Scientist: The target is a ChsH2 rubredoxin-like zinc ribbon domain-containing protein from Sulfolobaceae: MNLNEIIQTYYEYFNKEKLPYIKCTNCGHVFYYPRAICPKCLSKKLLIMESKGEGEIYSETKFVNEKGQVTIVGLIKLEEGFMIYANILTNRLEDVSMNKKVKVKFKEVIKEQKFPFFTTIS

The starting design is a 67-residue minibinder: DRLKEFFIQQGPPNAEEILNSPNYDKIMKEIDKFFEKVYEGGLYDEPKKVLKEIKKTYQKIDKILNQ

Structure prediction before any mutation:
Amino acid sequence: MNLNEIIQTYYEYFNKEKLPYIKCTNCGHVFYYPRAICPKCLSKKLLIMESKGEGEIYSETKFVNEKGQVTIVGLIKLEEGFMIYANILTNRLEDVSMNKKVKVKFKEVIKEQKFPFFTTIS
Amino acid sequence: DRLKEFFIQQGPPNAEEILNSPNYDKIMKEIDKFFEKVYEGGLYDEPKKVLKEIKKTYQKIDKILNQ
């Protein structure tokens, strides 16, 4: 499977509200960012997996655009052992902190294409 | 396609605005600079620095969109 095929599979997963990740069957390394070879052992033996979409905030930062809208971007550690950079949705900015439990939520950001976001779990 | 990779990695809240911008090529250059700095510049193993670069990239894109 080449890189473009992996990226298309990710887009299909998002529209089905599934969070994909990649497992190297040669060394067992798990990662999110689409690559055609394992970044740890360079094997091409890769399998696309579905995450439960549950994890915790490892680190985060805040961005305020010119319209005054607040965006939170975080590094999320998924229970399966991989990390993802994603936008964090919250009703309260004070609820966003390191180690806070989060779950994936999918939103249609452009016509007919959903993307993963994470929400804090109370 | 680097834009698709950026959207997968970032989950962009303003993806439709980027796709329809008359300054799309300028925005794509900023996205290319992000990938060069993070992956070719050795920041991949430094997540706090990667978050700062994501924020800087969002800020640059936001300014271009509001020109």
């Amino acid at each position: 499977m080449n890189l473009n095929e992996i990226i298309q599979t990710y887009y299909e997963y998002f529209n089905k509200e599934k969070l994909p990740y990649i497992k190297c069957t040669n060394c067992g390394h798990v990662f999110y960012y689409p690559r055609a070879i394992c970044p740890k052992c360079l094997s091409k033996k890769l399998l696309i997996m579905e995450s439960k979409g549950e994890g915790e905030i490892y680190s985060e930062t805040k961005f305020v655009n010119e319209k005054g809208q607040v965006t939170i971007v975080g590094l999320i550690k998924l229970e399966e052992g991989f990390m993802i950079y994603a936008n964090i949705l919250t009703n309260r900015l004070e609820d966003v902190s390191m180690n806070k439990k989060v779950k994936v939520k999918f939103k249609e950001v452009i016509k007919e294409q959903k993307f993963p976001f994470f929400t804090t779990i109370s | 396609d680097r834009l698709k990779e950026f959207f997968i990695q970032q989950g962009p809240p303003n993806a439709e605005e980027i796709l329809n911008s008359p300054n799309y090529d300028k925005i794509m250059k900023e996205i290319d600079k992000f990938f060069e700095k993070v992956y070719e510049g050795g920041l991949y193993d430094e997540p706090k620095k990667v978050l700062k670069e994501i924020k800087k990239t969002y800020q640059k894109i936001d300014k271009i969109l509001n020109q």

How does it sit?

Colleague: Mainly on two helices. In helix 1, I8 nestles among target I7, Y10, Y11, F14, Y32 and P34. Helix 4 lies across the target's strands, with L51 against target S59 through T61, V73, G74 and Y85. These structures, and every gain, loss or tie, are computed rather than measured.

Scientist: Taking the best design so far as the template, what does the first step, P13S with L51R, do?

Colleague: It is predicted to impair binding, and no reliable pose emerges. P13 only grazes the target, so the likelier cause is arginine's charge entering leucine's largely nonpolar site.

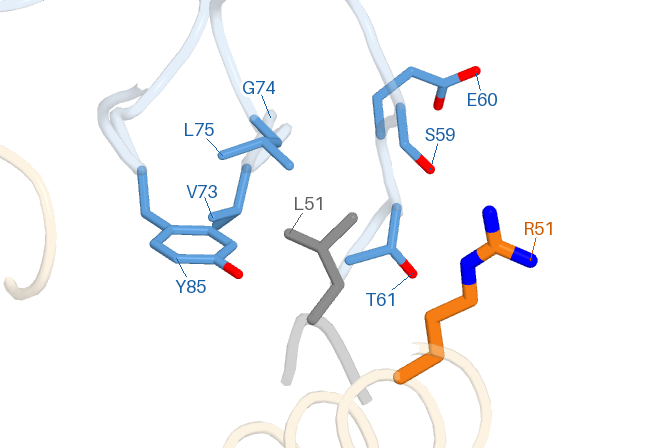
L51R overlaid on the earlier pose near target V73 and Y85, with the old side chain gray, the new orange and target residues blue. Here and below, any dashes link polar atoms that lie close in one sampled model; the description keeps to bonds found in a majority of the models.

Scientist: And G11V alone?

Colleague: Predicted affinity rises sharply, making this the template. Glycine, in helix 1, hardly reaches the target. Valine rests against target F115 and F117, and its backbone hydrogen-bonds to target N87. A small hydrophobic side chain apparently fills vacant space beside those rings.

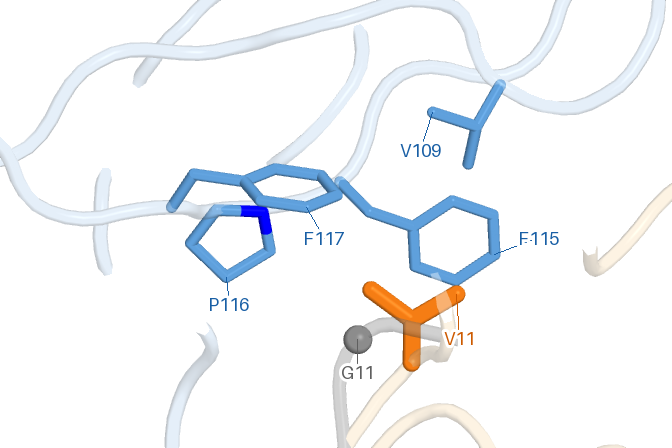
G11V beside target V109, F115, P116 and F117.

Scientist: What about P47W, I54L and N66Y in helix 4?

Colleague: The modelled interface deteriorates badly. In the template, P47 touches target L75, I54 meets target V73 and Y85, and N66 meets target E66. The variant cannot be placed reliably, so crowding by the larger rings is only a guess.

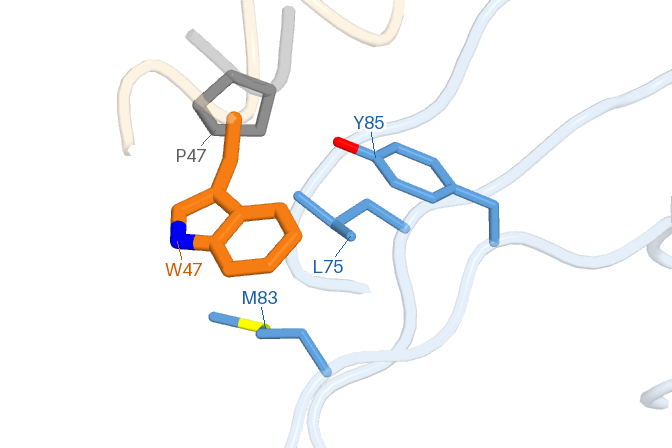
P47W near target L75, M83 and Y85.

Scientist: E5S, L51Y and K63Y?

Colleague: They are predicted to be very damaging, leaving the pose uncertain. Tyrosine may be too large for leucine's site, but the substitutions also replace side chains touching target I7 and E66.

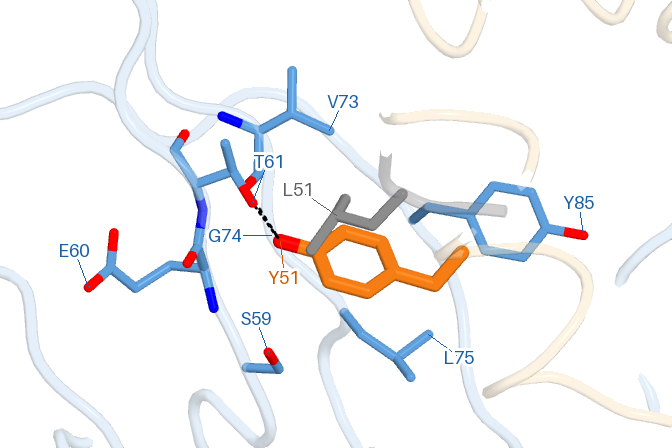
L51Y near target T61, V73 and Y85.

Scientist: How do Q10H, Y58A and D62S fare?

Colleague: Predicted affinity falls steeply, with no dependable pose. Binder Y58 lies against target F63, T71 and V73 and hydrogen-bonds to target N87, which alanine's methyl cannot reproduce. Replacing Q10 beside target Y85, or D62 beside target E66, could also contribute.

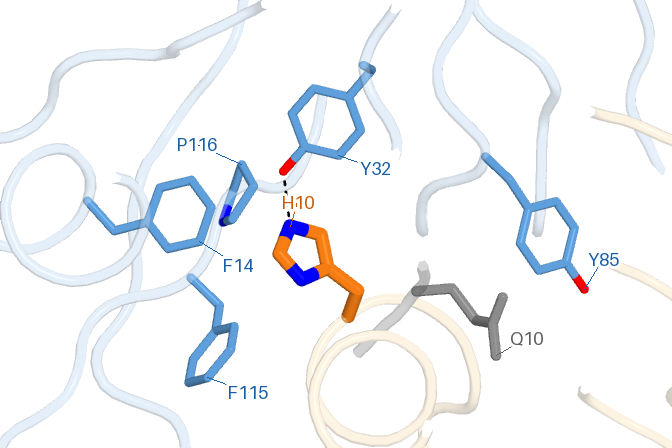
Q10H near target Y32, Y85 and F115.

Scientist: P12A, in the loop after helix 1?

Colleague: It is predicted to be tolerated, with little net change, and the template stays. Both residues merely brush target N87. The pose shifts, bringing binder L3 and F6 into contact while binder K4 and E5 lose contacts, perhaps an even trade.

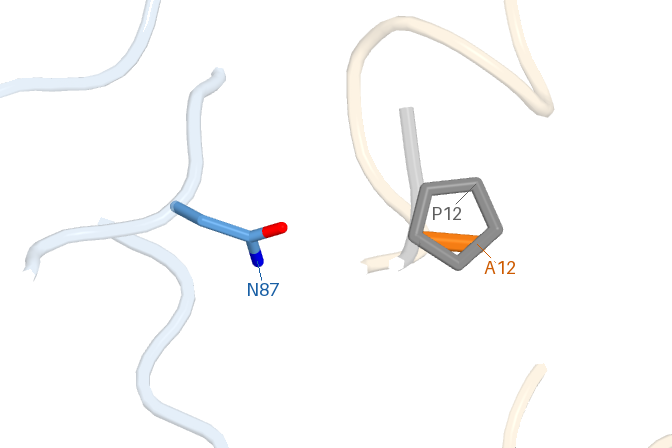
P12A beside target N87.

Scientist: I8L with D62N?

Colleague: This pair is predicted to impair binding severely. The binder shifts, and neither new residue keeps a stable contact. Position 8 leaves the aromatic patch around target Y10 and Y32, and position 62 loses its hydrogen bond to the target E66 backbone. Even conservative substitutions can rearrange an interface.

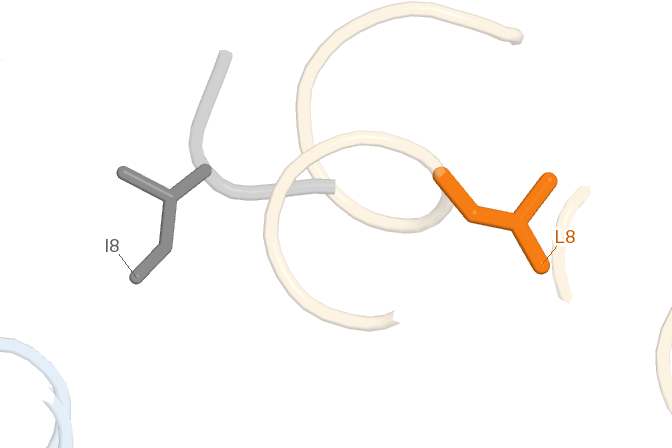
I8L, with the old binder overlaid on the new pose and no target residue near enough to draw.

Scientist: K55Q, Q59M and K63A, along helix 4?

Colleague: The modelled interface deteriorates markedly. Positions 55 and 59 still meet target F63, but 55 loses target T61 and 63 loses target E66. A salt bridge between binder E17 and target K67 also disappears. The cost may be spread over several losses.

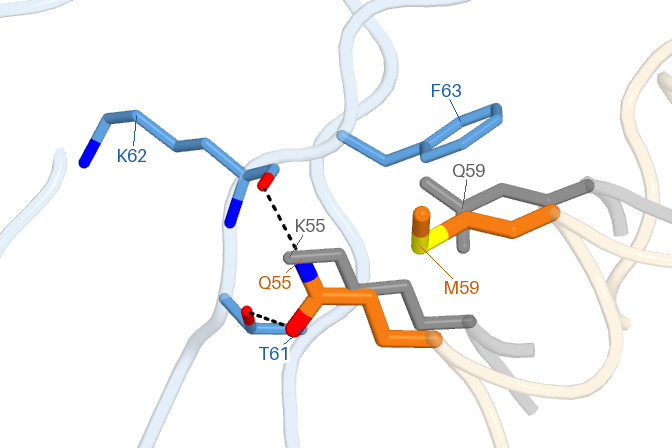
K55Q and Q59M beside target T61, K62 and F63.

Scientist: What happens with F7L, V11P and E16K?

Colleague: Predicted affinity falls. Proline preserves valine's contacts, but binder positions 7, 15 and 16 all loosen from target I110, and binder Y58 loses its hydrogen bond to target N87. Those losses plausibly explain the decline.

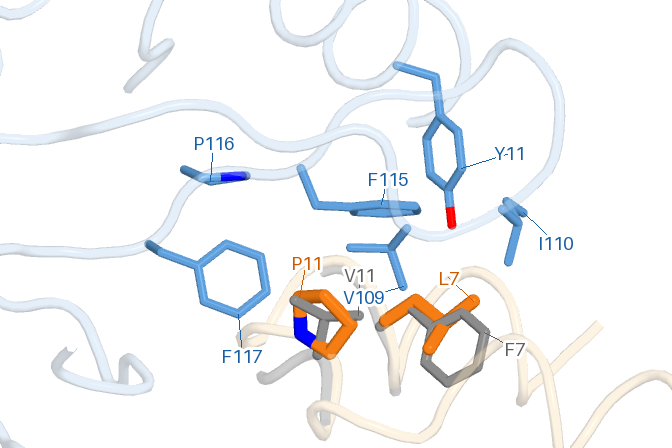
V11P and F7L near target I110, F115 and F117.

Scientist: Y39L, V50Y and Y58L?

Colleague: The modelled interface improves, and all three enter the template. Local contacts don't explain why: L39 loses target Y33, Y50 still meets target Y85, and L58 keeps only target F63. The benefit may come from a shifted pose, which sets binder L3 against target L3 and I7, and binder F6 against target Y10.

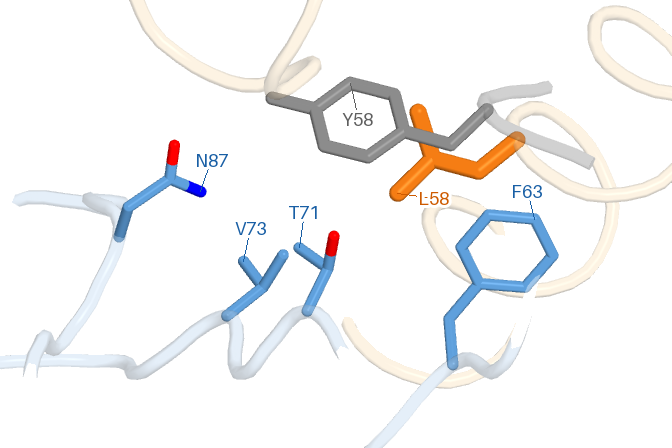
Y58L near target F63, T71, V73 and N87.

Scientist: From there, Q10L, Y50L and K63M?

Colleague: That step is predicted to be highly damaging. In this template, Q10 hydrogen-bonds to target Y32 and the backbones of target Y85 and P116. Leucine finds other contacts, but its side chain cannot make those bonds, a likely cost. Position 50 also largely withdraws from target Y85, and M63 has no lasting contact.

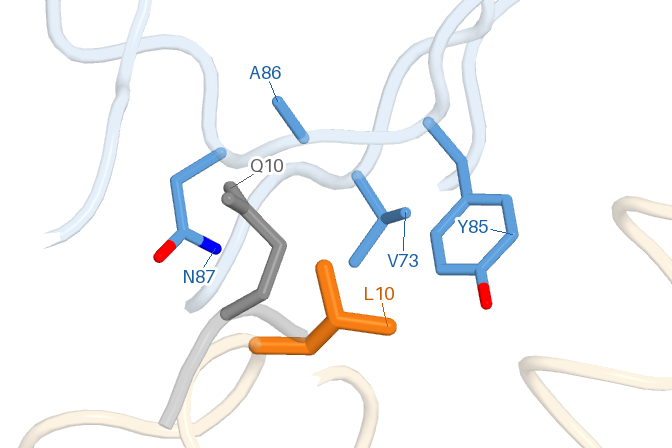
Q10L near target V73, Y85, A86 and N87, with the old binder overlaid on the new pose.

Scientist: K48L with L51H?

Colleague: Predicted affinity drops a long way, and the binder has no trustworthy placement. Histidine's polar ring probably suits the site at target V73 and Y85 poorly, though replacing K48, which touches target S59, may matter too.

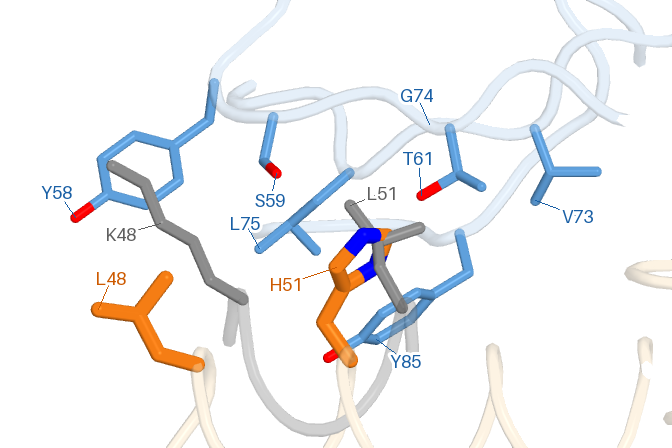
L51H and K48L near target S59, V73 and Y85.

Scientist: L3E, Y50F and L58K?

Colleague: They are predicted to impair binding greatly, again without a credible pose. Y50F only removes a hydroxyl. I suspect the charges, which replace leucines lying on hydrophobic surfaces: target L3, I7 and P34 for one, target F63 for the other.

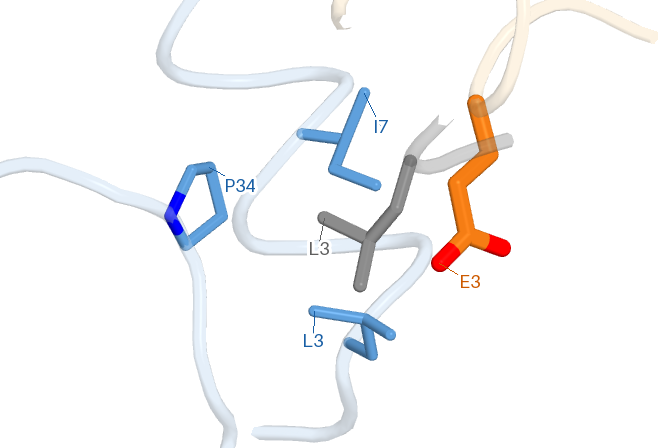
Binder L3E near target L3, I7 and P34.

Scientist: F6W by itself?

Colleague: The modelled interface deteriorates sharply. Phenylalanine sits among target Y10, Y11, F14, Y32, Y33, P34 and F115. Tryptophan loses target Y10, Y11 and F115, while binder Q9 and Q10 lose hydrogen bonds. The larger ring seems to fit poorly and disturb its neighbours.

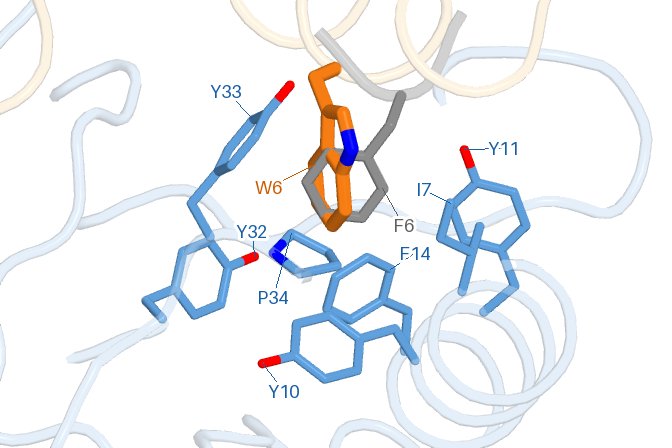
F6W among target Y10, Y11, F14 and Y32.

Scientist: F7W with Y50V?

Colleague: The pair is predicted to be advantageous and becomes the template. Binder F7 has no consistent contact, whereas W7 grazes target Y33. Valine, the starting residue at 50, still touches target Y85. These small differences neither explain the gain nor show which substitution supplies it.

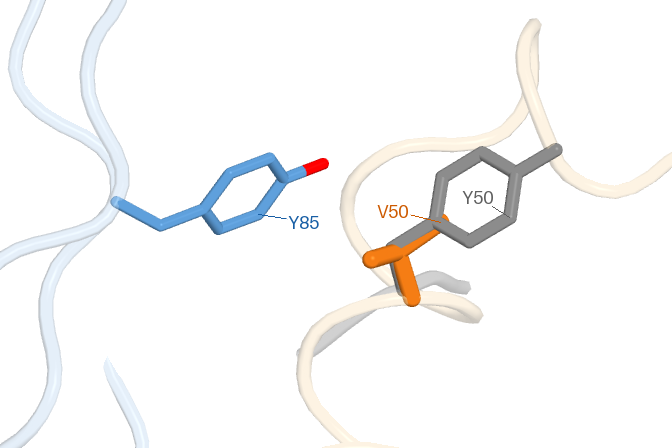
Y50V beside target Y85.

Scientist: A15F, L51F and K55Y?

Colleague: Predicted affinity falls heavily. Binder F15 gains packing against target V109 and I110, but position 51 loses target S59, and 55 loses its hydrogen bond to the target K62 backbone. The pose shifts and helix 1 sheds contacts, suggesting that the added bulk displaces the binder.

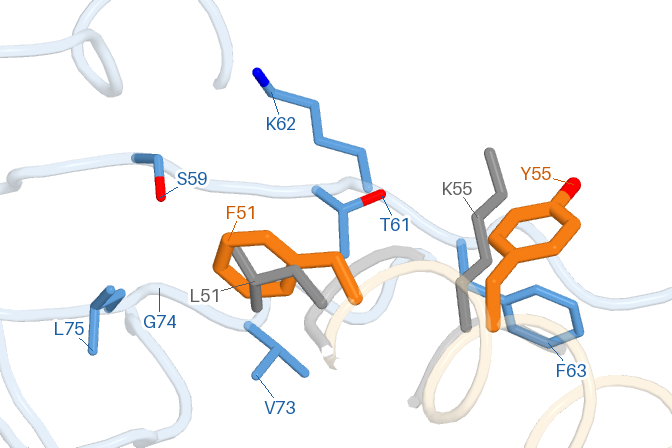
L51F and K55Y near target S59, K62, F63 and V73.

Scientist: V11K with K48Y?

Colleague: Together they are predicted to be strongly damaging. K11 retains the backbone hydrogen bond to target N87, but Y48 loses target S59, and binder L3 parts from target L3 and Y33. Either substitution might unsettle the fit.

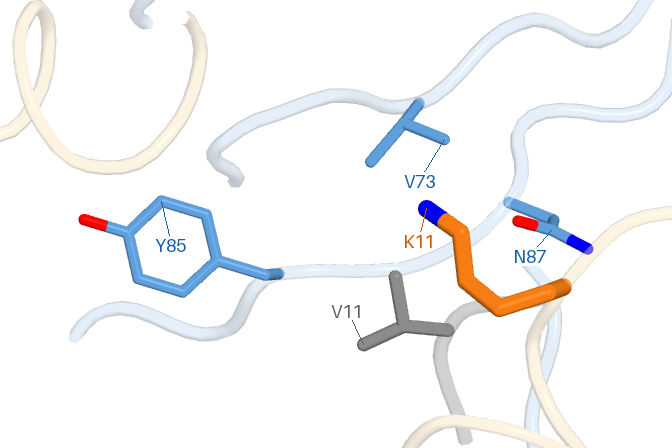
V11K near target V73, Y85 and N87.

Scientist: Which design ranks best overall?

Colleague: The template carrying F7W, G11V, Y39L and Y58L. Its interface is modelled with confidence, and its predicted binding is far better than the start's: DRLKEFWIQQVPPNAEEILNSPNYDKIMKEIDKFFEKVLEGGLYDEPKKVLKEIKKTLQKIDKILNQ

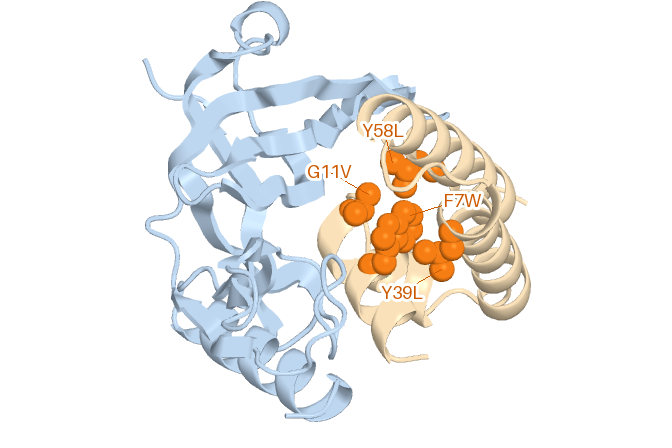
The final complex, with the target pale blue, the binder pale orange and side chains differing from the start as orange spheres.

Scientist: So what does this target want from a binder?

Colleague: The predictions favor closely fitted hydrophobic side chains on two helices, supported by hydrogen bonds. On helix 1, that means leucine at 3 against target I7 and P34, phenylalanine at 6 in the aromatic patch, and glutamines at 9 and 10 bonding to target Y11 and Y32. Valine is preferred to glycine at 11, beside target N87.

On helix 4, they favor aliphatic V50, L51 and I54 around target Y85, and L58 on target F63. Binder K48 touches target S59, while binder K55 and D62 bond to the target's backbone.

They disfavor tryptophan at binder position 6. Rings or charge at 51, charges at 3 and 58, and replacing Q10, K48, K55 or D62 also look worth avoiding, though that evidence comes only from combined substitutions.